# Reading an antibody interface with a lipoyl-binding protein

The target is a lipoyl-binding domain-containing protein from Bacillaceae: MEHDEIITSPYHGIIKEIIIKENAKIDEGEPLFIIQTLTGENKAIKVGIRGSVQSIEVQVGDEVIPGMVLTYVKDESFIV

The starting antibody Fv, with heavy (H:) and light (L:) chains each numbered sequentially: VH: QVQLQESGPGLVKPSQTLSLTCSFSGFSLSTEGIGLGWIRQPSGKGLEWLAYISYDGYADYNPSLKSRLTISKDTSKNQVSLKITSVTAADTAVYFCARMDFPPADYWGQGTLVTVSS VL: DIQMTQSTSSLSASVGDRVTITCRASQRVSRQLAWYQQKPGKAVKLLIYYASNLRSGVPSRFSGSGSGTDYTLTISSLQQEDFATYFCQQFYRLPLTFGQGTKLEIK

Computed backbone of the complex, before any changes:
């Protein structure tokens, strides 16, 4: 998986929603996940790349901390 | 430059509470995504994860020890503390603190030995 | 909990050898694995994160590989300073867990 981008959680929290699906295409700034933080705030996870989802590593209800992988994405930003 | 230093009592009697402090410099525990973890190592044995505290105050504990552990931070002093209640000889170990700037622990202290002896 | 197993507790080698240390997880950890180096009296050093990413400042003779449940740390040409204990650690699920360690000794 040496070409995949690693998309991690920047927050501690619980996976509230998984917006993307495996093999789906994503665009820059598209919300991928919703994570509910310690204070109950819902945070959208977005990325600055476009590409295809290779795998989703979490399920709704999973507890995550910063650095845990949410998804691997093949970066296709340079493809017309 | 990032530095971490553990301090502890050295010797603790069984059934007492073990208190440890991690003093650090070169980073702020208020920075988003930064945390601090405690790890211990009994003599000649592997590493055991104990506790983690995040920049936003979220705490996570090793579930096998959770009832005896408390982690807390004092960001104004650049310190994190760990308390372990009701200690036994099984709690004798070298205790490390480490910065969690994910990916995993990228800077560790040198460790402090705690011996639980009657 | 995810159990991490390093089946070799001690390994003897000579300077210049190619050394491989293995780590097996009790379930898939999907490359969310780190390798650490421990020497007596020294702070533990992070070597490898996300299974294969070399930390800045770590010599290029160190490399990591693997997927699923099976992971390896490789030292391509062992140096005198590489004699130490090496630990793997998963960060795929809480609680975070470590392997038992592999002590690399001079032959």
């Amino acid at each position: 998986m040496e070409h995949d981008e690693i998309i991690t959680s920047p927050y501690h929290g619980i996976i509230k929603e998984i917006i993307i699906k495996e093999n789906a295409k994503i665009d820059e700034g598209e919300p991928l996940f919703i994570i509910q933080t310690l204070t109950g705030e819902n945070k959208a996870i977005k990325v600055g790349i476009r590409g295809s989802v290779q795998s989703i590593e979490v399920q709704v209800g999973d507890e995550v901390i910063p650095g845990m992988v949410l998804t691997y994405v093949k970066d296709e930003s340079f493809i017309v | 430059q990032v530095q971490l230093q553990e301090s502890g009592p050295g010797l603790v009697k069984p059934s007492q509470t073990l208190s440890l402090t991690c003093s650090f410099s070169g980073f702020s525990l208020s920075t988003e995504g930064i945390g601090l973890g405690w790890i211990r190592q009994p003599s000649g044995k592997g590493l055991e994860w104990l506790a983690y505290i995040s920049y936003d105050g979220y705490a996570d504990y090793n579930p096998s020890l959770k009832s005896r552990l408390t982690i807390s931070k004092d960001t104004s002093k650049n310190q994190v503390s760990l308390k372990i209640t009701s200690v036994t000889a099984a709690d004798t170990a070298v205790y490390f603190c480490a910065r969690m700037d994910f990916p995993p622990a990228d800077y560790w202290g040198q460790g402090t030995l705690v011996t639980v002896s009657s | 909990d995810i159990q991490m197993t390093q089946s070799t507790s001690s390994l003897s080698a000579s300077v210049g050898d190619r050394v491989t240390i293995t780590c097996r997880a009790s379930q898939r950890v999907s490359r969310q694995l780190a390798w650490y180096q421990q020497k007596p009296g020294k702070a533990v050093k992070l070597l490898i994160y996300y299974a294969s990413n070399l930390r800045s400042g770590v010599p290029s003779r160190f490399s990591g590989s693997g997927s699923g449940t099976d992971y390896t740390l490789t030292i391509s040409s062992l140096q005198q300073e590489d004699f130490a204990t090496y630990f793997c650690q998963q960060f795929y699920r809480l609680p975070l867990t470590f392997g038992q360690g592999t002590k690399l000794e001079i032959k």

All structures and effects described here come from a structural model, so they are plausible predictions that no measurement has confirmed.

## The light-chain loops

The first design changes L:tyrosine 92 to leucine in CDR-L3, and predicted affinity decreases sharply. The tyrosine lies against target Glu57, whereas with leucine the antibody cannot be placed reliably on the target. A purely nonpolar side chain may be a poor neighbour for this acidic residue.

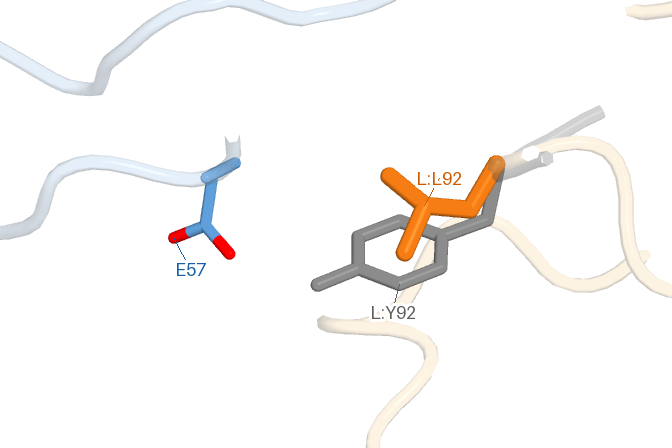
L:tyrosine 92 to leucine, with the old side chain in gray, the new one in orange and target Glu57 in blue. Only one of the repeated predictions is pictured each time, with dashes for its possible hydrogen bonds; the text counts only contacts that most of the models share.

Mutating L:leucine 96 to valine, also in CDR-L3, is expected to reduce affinity relative to the start. The leucine only grazes target Ile65 and Met68, and the mutant yields no trustworthy structure to compare. Valine is shorter and may fail to reach this hydrophobic patch.

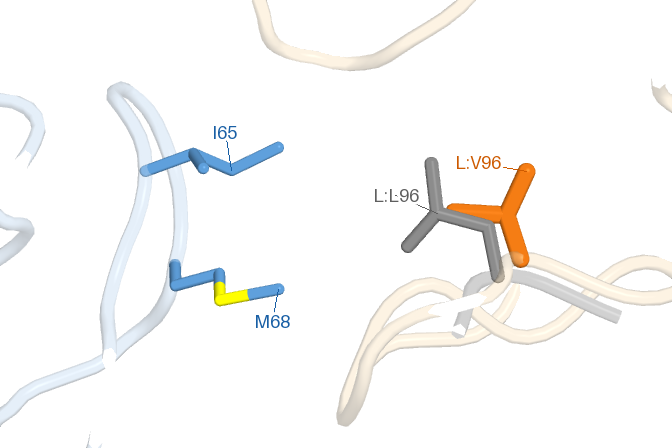
L:leucine 96 to valine, with target Ile65 and Met68.

In CDR-L1, changing L:arginine 31 to glycine leaves predicted affinity about the same. Arginine rests against target Met1 and Tyr72, while glycine makes no lasting contact. Those contacts therefore seem to add little overall, and the mutation is not kept.

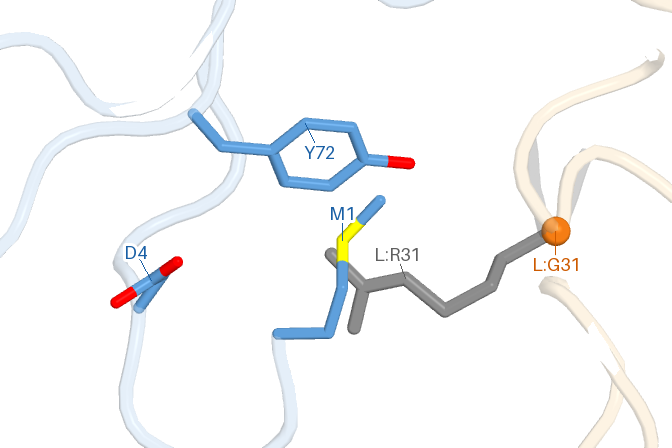
L:arginine 31 to glycine, with target Met1, Asp4 and Tyr72.

Next door, L:serine 30 to isoleucine is expected to reduce affinity greatly. The serine hydrogen-bonds to target Glu57 and, through its backbone, to target Tyr72. The mutant complex is too uncertain to interpret, but isoleucine lacks the hydroxyl and adds branched bulk, which probably suits this polar spot badly.

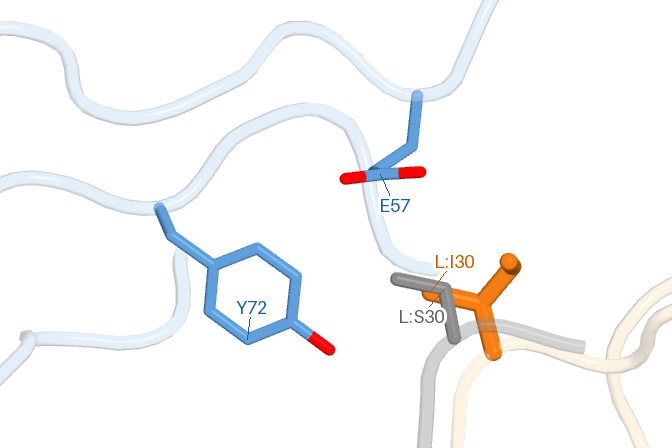
L:serine 30 to isoleucine, with target Glu57 and Tyr72.

## Heavy-chain contacts near target His12 and Gly67

With H:serine 54 changed to glycine in CDR-H2, predicted affinity is essentially unchanged. Contact with target His12 becomes marginal, while H:Phe102 gains contact with target Met68. The serine side chain appears dispensable here, and the start remains the best design so far.

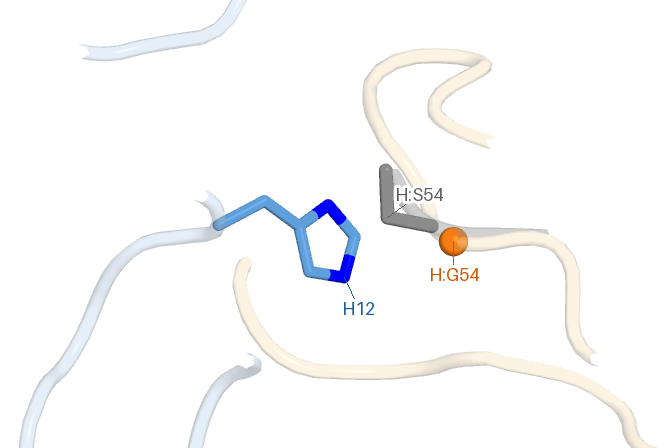
H:serine 54 to glycine, with target His12.

Changing H:phenylalanine 102 to serine in CDR-H3 increases predicted affinity. The ring sits against target Gly67, whereas serine only brushes target Thr8 and Gly67. The contacts alone do not explain the gain, though a smaller residue may let the loop settle more comfortably. This becomes the best design so far, and H:Ser102 is carried forward.

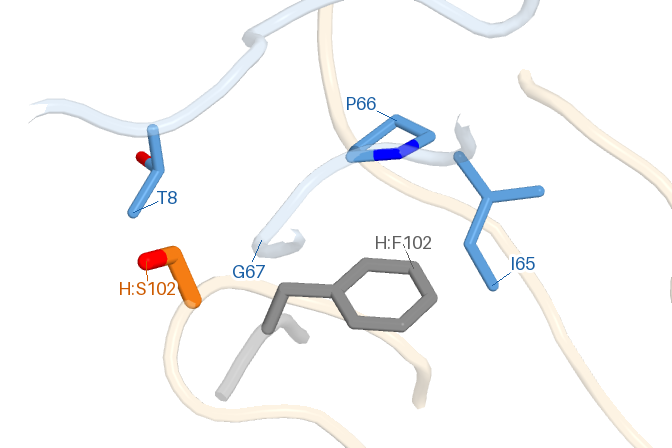
H:phenylalanine 102 to serine, with target Thr8, Ile65, Pro66 and Gly67.

## Around target Tyr72 and Tyr11

On that background, mutating L:arginine 31 to proline is expected to reduce affinity. Proline still meets target Tyr72 but not Met1. L:Ser30 loses its hydrogen bond to target Glu57 and L:Tyr50 loses contact with target Ile6, although L:Gln32 now reaches target Met68 and L:Tyr92 hydrogen-bonds to Glu57. Since glycine is tolerated here, the likely cause is proline's constrained backbone disturbing CDR-L1. The arginine stays.

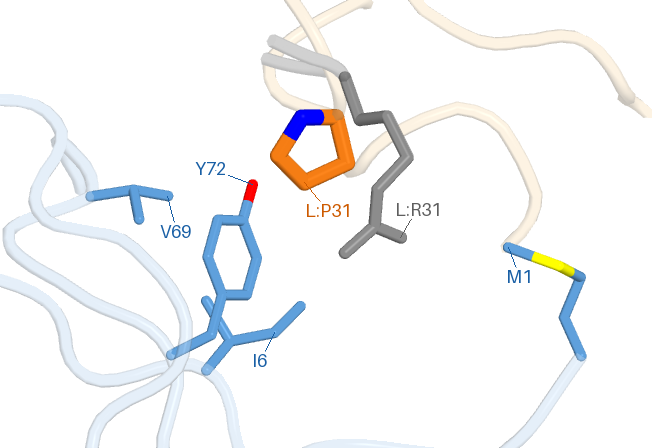
L:arginine 31 to proline, with target Met1, Ile6, Val69 and Tyr72.

The next design changes H:aspartate 56 to glutamate in CDR-H2, and predicted affinity increases greatly. Aspartate scarcely reaches target His12, but glutamate lies against target Tyr11 and His12 and hydrogen-bonds to the His12 backbone. H:Tyr55 gains a hydrogen bond to the backbone of target Pro10 and contact with target Pro66. H:Tyr58 meets target Thr37, while H:Glu32 loses target Tyr11.

The charge is unchanged, so the extra methylene probably supplies the reach needed to engage this target loop. H:Glu56 joins H:Ser102 in the best design so far.

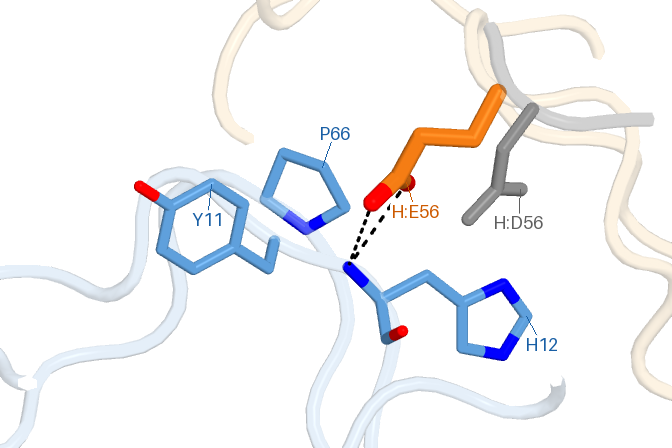
H:aspartate 56 to glutamate, with target Tyr11, His12 and Pro66.

## The light-chain tyrosines

Mutating L:tyrosine 92 to arginine has little effect on predicted affinity. In the best design so far, the tyrosine hydrogen-bonds to both the side chain and backbone of target Glu57. Arginine keeps the backbone bond and forms a salt bridge.

Elsewhere, L:Gln32 gains a hydrogen bond to target Glu57, L:Leu94 meets target Val64 and H:Ser54 meets target Pro66. In exchange, L:Tyr50 and L:Arg93 lose their bonds to the target backbone, and H:Tyr58 leaves target Thr37. Together with the leucine result, this suggests that position 92 needs a long side chain capable of polar interactions. Tyrosine is retained.

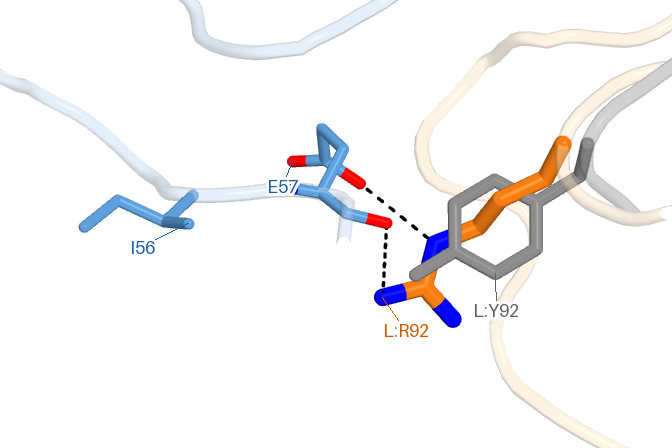
L:tyrosine 92 to arginine, with target Ile56 and Glu57.

In CDR-L2, L:tyrosine 50 to phenylalanine leaves predicted affinity roughly level and is not adopted. Either ring rests on target Ile6 and Val69, but phenylalanine cannot hydrogen-bond to the backbone of target Gly67. The hydrophobic contact seems to matter more than the hydroxyl, perhaps because that bond merely replaces one to water.

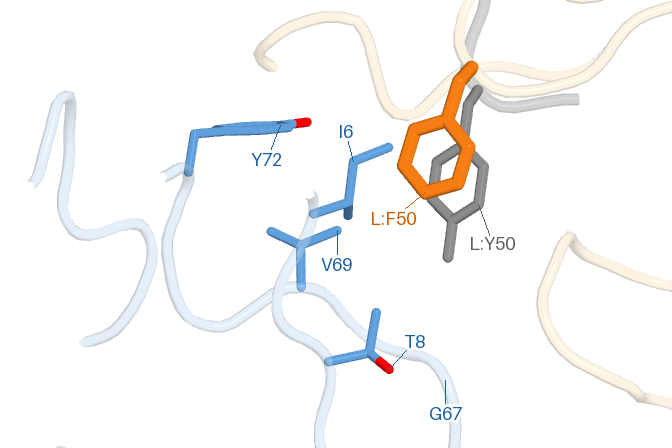
L:tyrosine 50 to phenylalanine, with target Ile6, Thr8, Gly67, Val69 and Tyr72.

## Along CDR-H2

Changing H:serine 54 to isoleucine is expected to reduce affinity substantially. Isoleucine still touches target His12, but H:Tyr55 loses target Pro10 and Pro66, and H:Glu56 loses target Tyr11. A new hydrogen bond from H:Ser102 to the backbone of target Gly67 evidently does not compensate. Given that glycine is tolerated, branched bulk probably displaces the neighbouring residues.

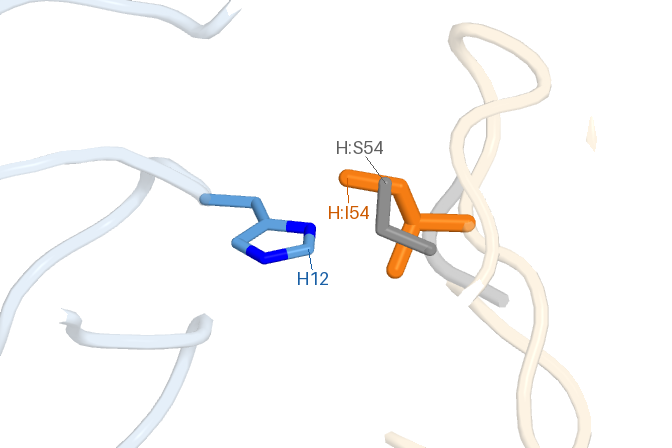
H:serine 54 to isoleucine, with target His12.

When H:tyrosine 55 is mutated to arginine, predicted affinity holds about steady. Tyrosine bonds to the backbone of target Pro10 and leans on target Pro66, whereas arginine finds no stable partner. H:Glu56 also loses its contacts with target Tyr11 and His12. These losses do not account for the neutral outcome, a reminder that contacts are an incomplete guide. The mutation is set aside.

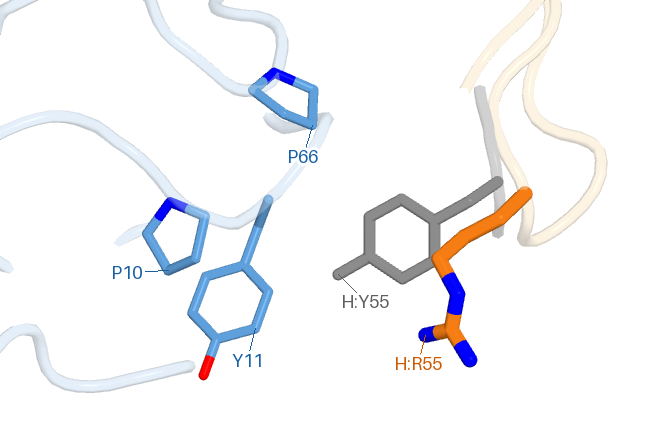
H:tyrosine 55 to arginine, with target Pro10, Tyr11 and Pro66.

Mutating H:serine 54 to arginine decreases predicted affinity steeply. Serine fits against target His12, while the arginine design has no dependable bound arrangement. Crowding is a reasonable inference, consistent with the isoleucine result.

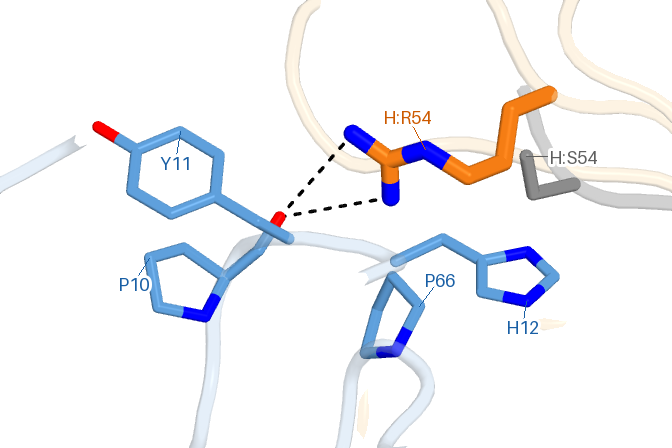
H:serine 54 to arginine, with target Pro10, Tyr11, His12 and Pro66.

Further along the loop, H:aspartate 60 to serine is expected to enhance affinity. Aspartate places a negative charge near target Glu63, whereas serine hydrogen-bonds to both Glu63 and target His12. H:Ser54 and the backbone of H:Tyr58 also gain hydrogen bonds to His12. Replacing a repelling charge with a small hydrogen-bond donor probably explains the improvement. H:Ser60 is added to the best design so far.

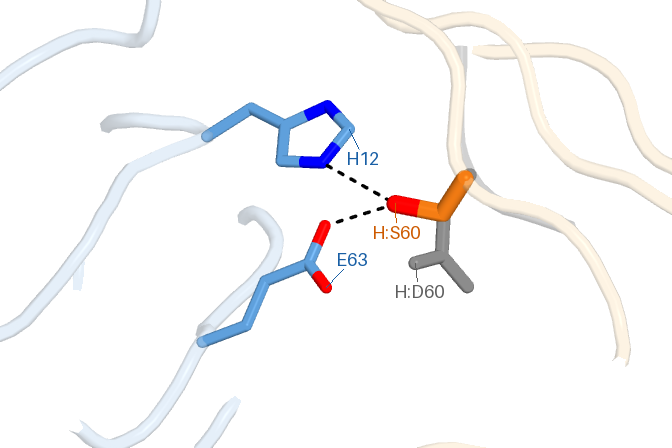
H:aspartate 60 to serine, with target His12 and Glu63.

From there, changing H:serine 54 to methionine decreases predicted affinity. Methionine touches target His12 and Pro66 but gives up serine's hydrogen bond to His12. H:Tyr52 loses His12, and H:Tyr55 loses target Pro10 and Pro66. In return, H:Glu32 meets target Tyr11, and H:Tyr55 and H:Glu56 form new hydrogen bonds with His12. Bulk again appears to rearrange the loop at a net cost, so serine stays.

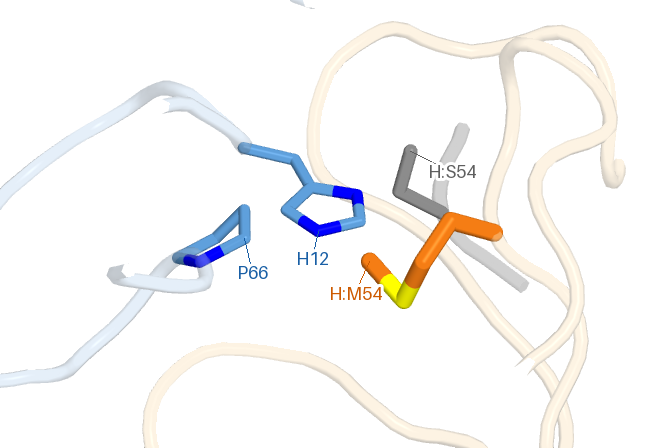
H:serine 54 to methionine, with target His12 and Pro66.

## The whole interface

The best design overall combines H:phenylalanine 102 to serine, H:aspartate 56 to glutamate and H:aspartate 60 to serine. Its predicted affinity is far higher than that of the start, and its interface is modelled with confidence.

Its sequence is: VH: QVQLQESGPGLVKPSQTLSLTCSFSGFSLSTEGIGLGWIRQPSGKGLEWLAYISYEGYASYNPSLKSRLTISKDTSKNQVSLKITSVTAADTAVYFCARMDSPPADYWGQGTLVTVSS VL: DIQMTQSTSSLSASVGDRVTITCRASQRVSRQLAWYQQKPGKAVKLLIYYASNLRSGVPSRFSGSGSGTDYTLTISSLQQEDFATYFCQQFYRLPLTFGQGTKLEIK

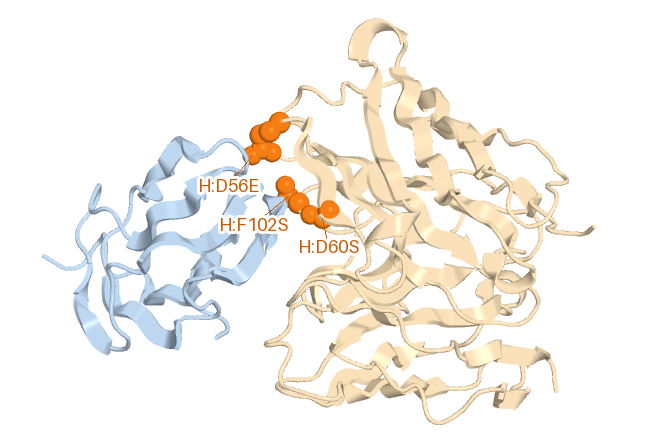
The final complex, with the target in pale blue, the antibody in pale orange and side chains that differ from the start as orange spheres.

On the heavy chain, the predictions favor a CDR-H2 fitted closely around target His12. That means glutamate's reach at H:56, a small residue at H:54 and a neutral hydrogen-bonding side chain at H:60, facing target Glu63. H:Tyr52 and H:Tyr58 add aromatic contact with His12, while H:55 accepts tyrosine or arginine. In CDR-H3, serine is preferred to phenylalanine at H:102, with H:Pro103 covering target Ile65 and Gly67.

On the light chain, they favor polar partners for target Glu57: serine at L:30 and tyrosine or arginine at L:92. The modelled interface also has salt bridges from L:Arg28 to Glu57 and from L:Arg93 to target Asp62, though neither arginine is varied. An aromatic ring at L:50 suits target Ile6 and Val69, and leucine is preferred to valine at L:96.

The changes to avoid, according to these predictions, are bulk at H:54, a negative charge at H:60, proline at L:31, and aliphatic replacements for the polar residues at L:30 and L:92.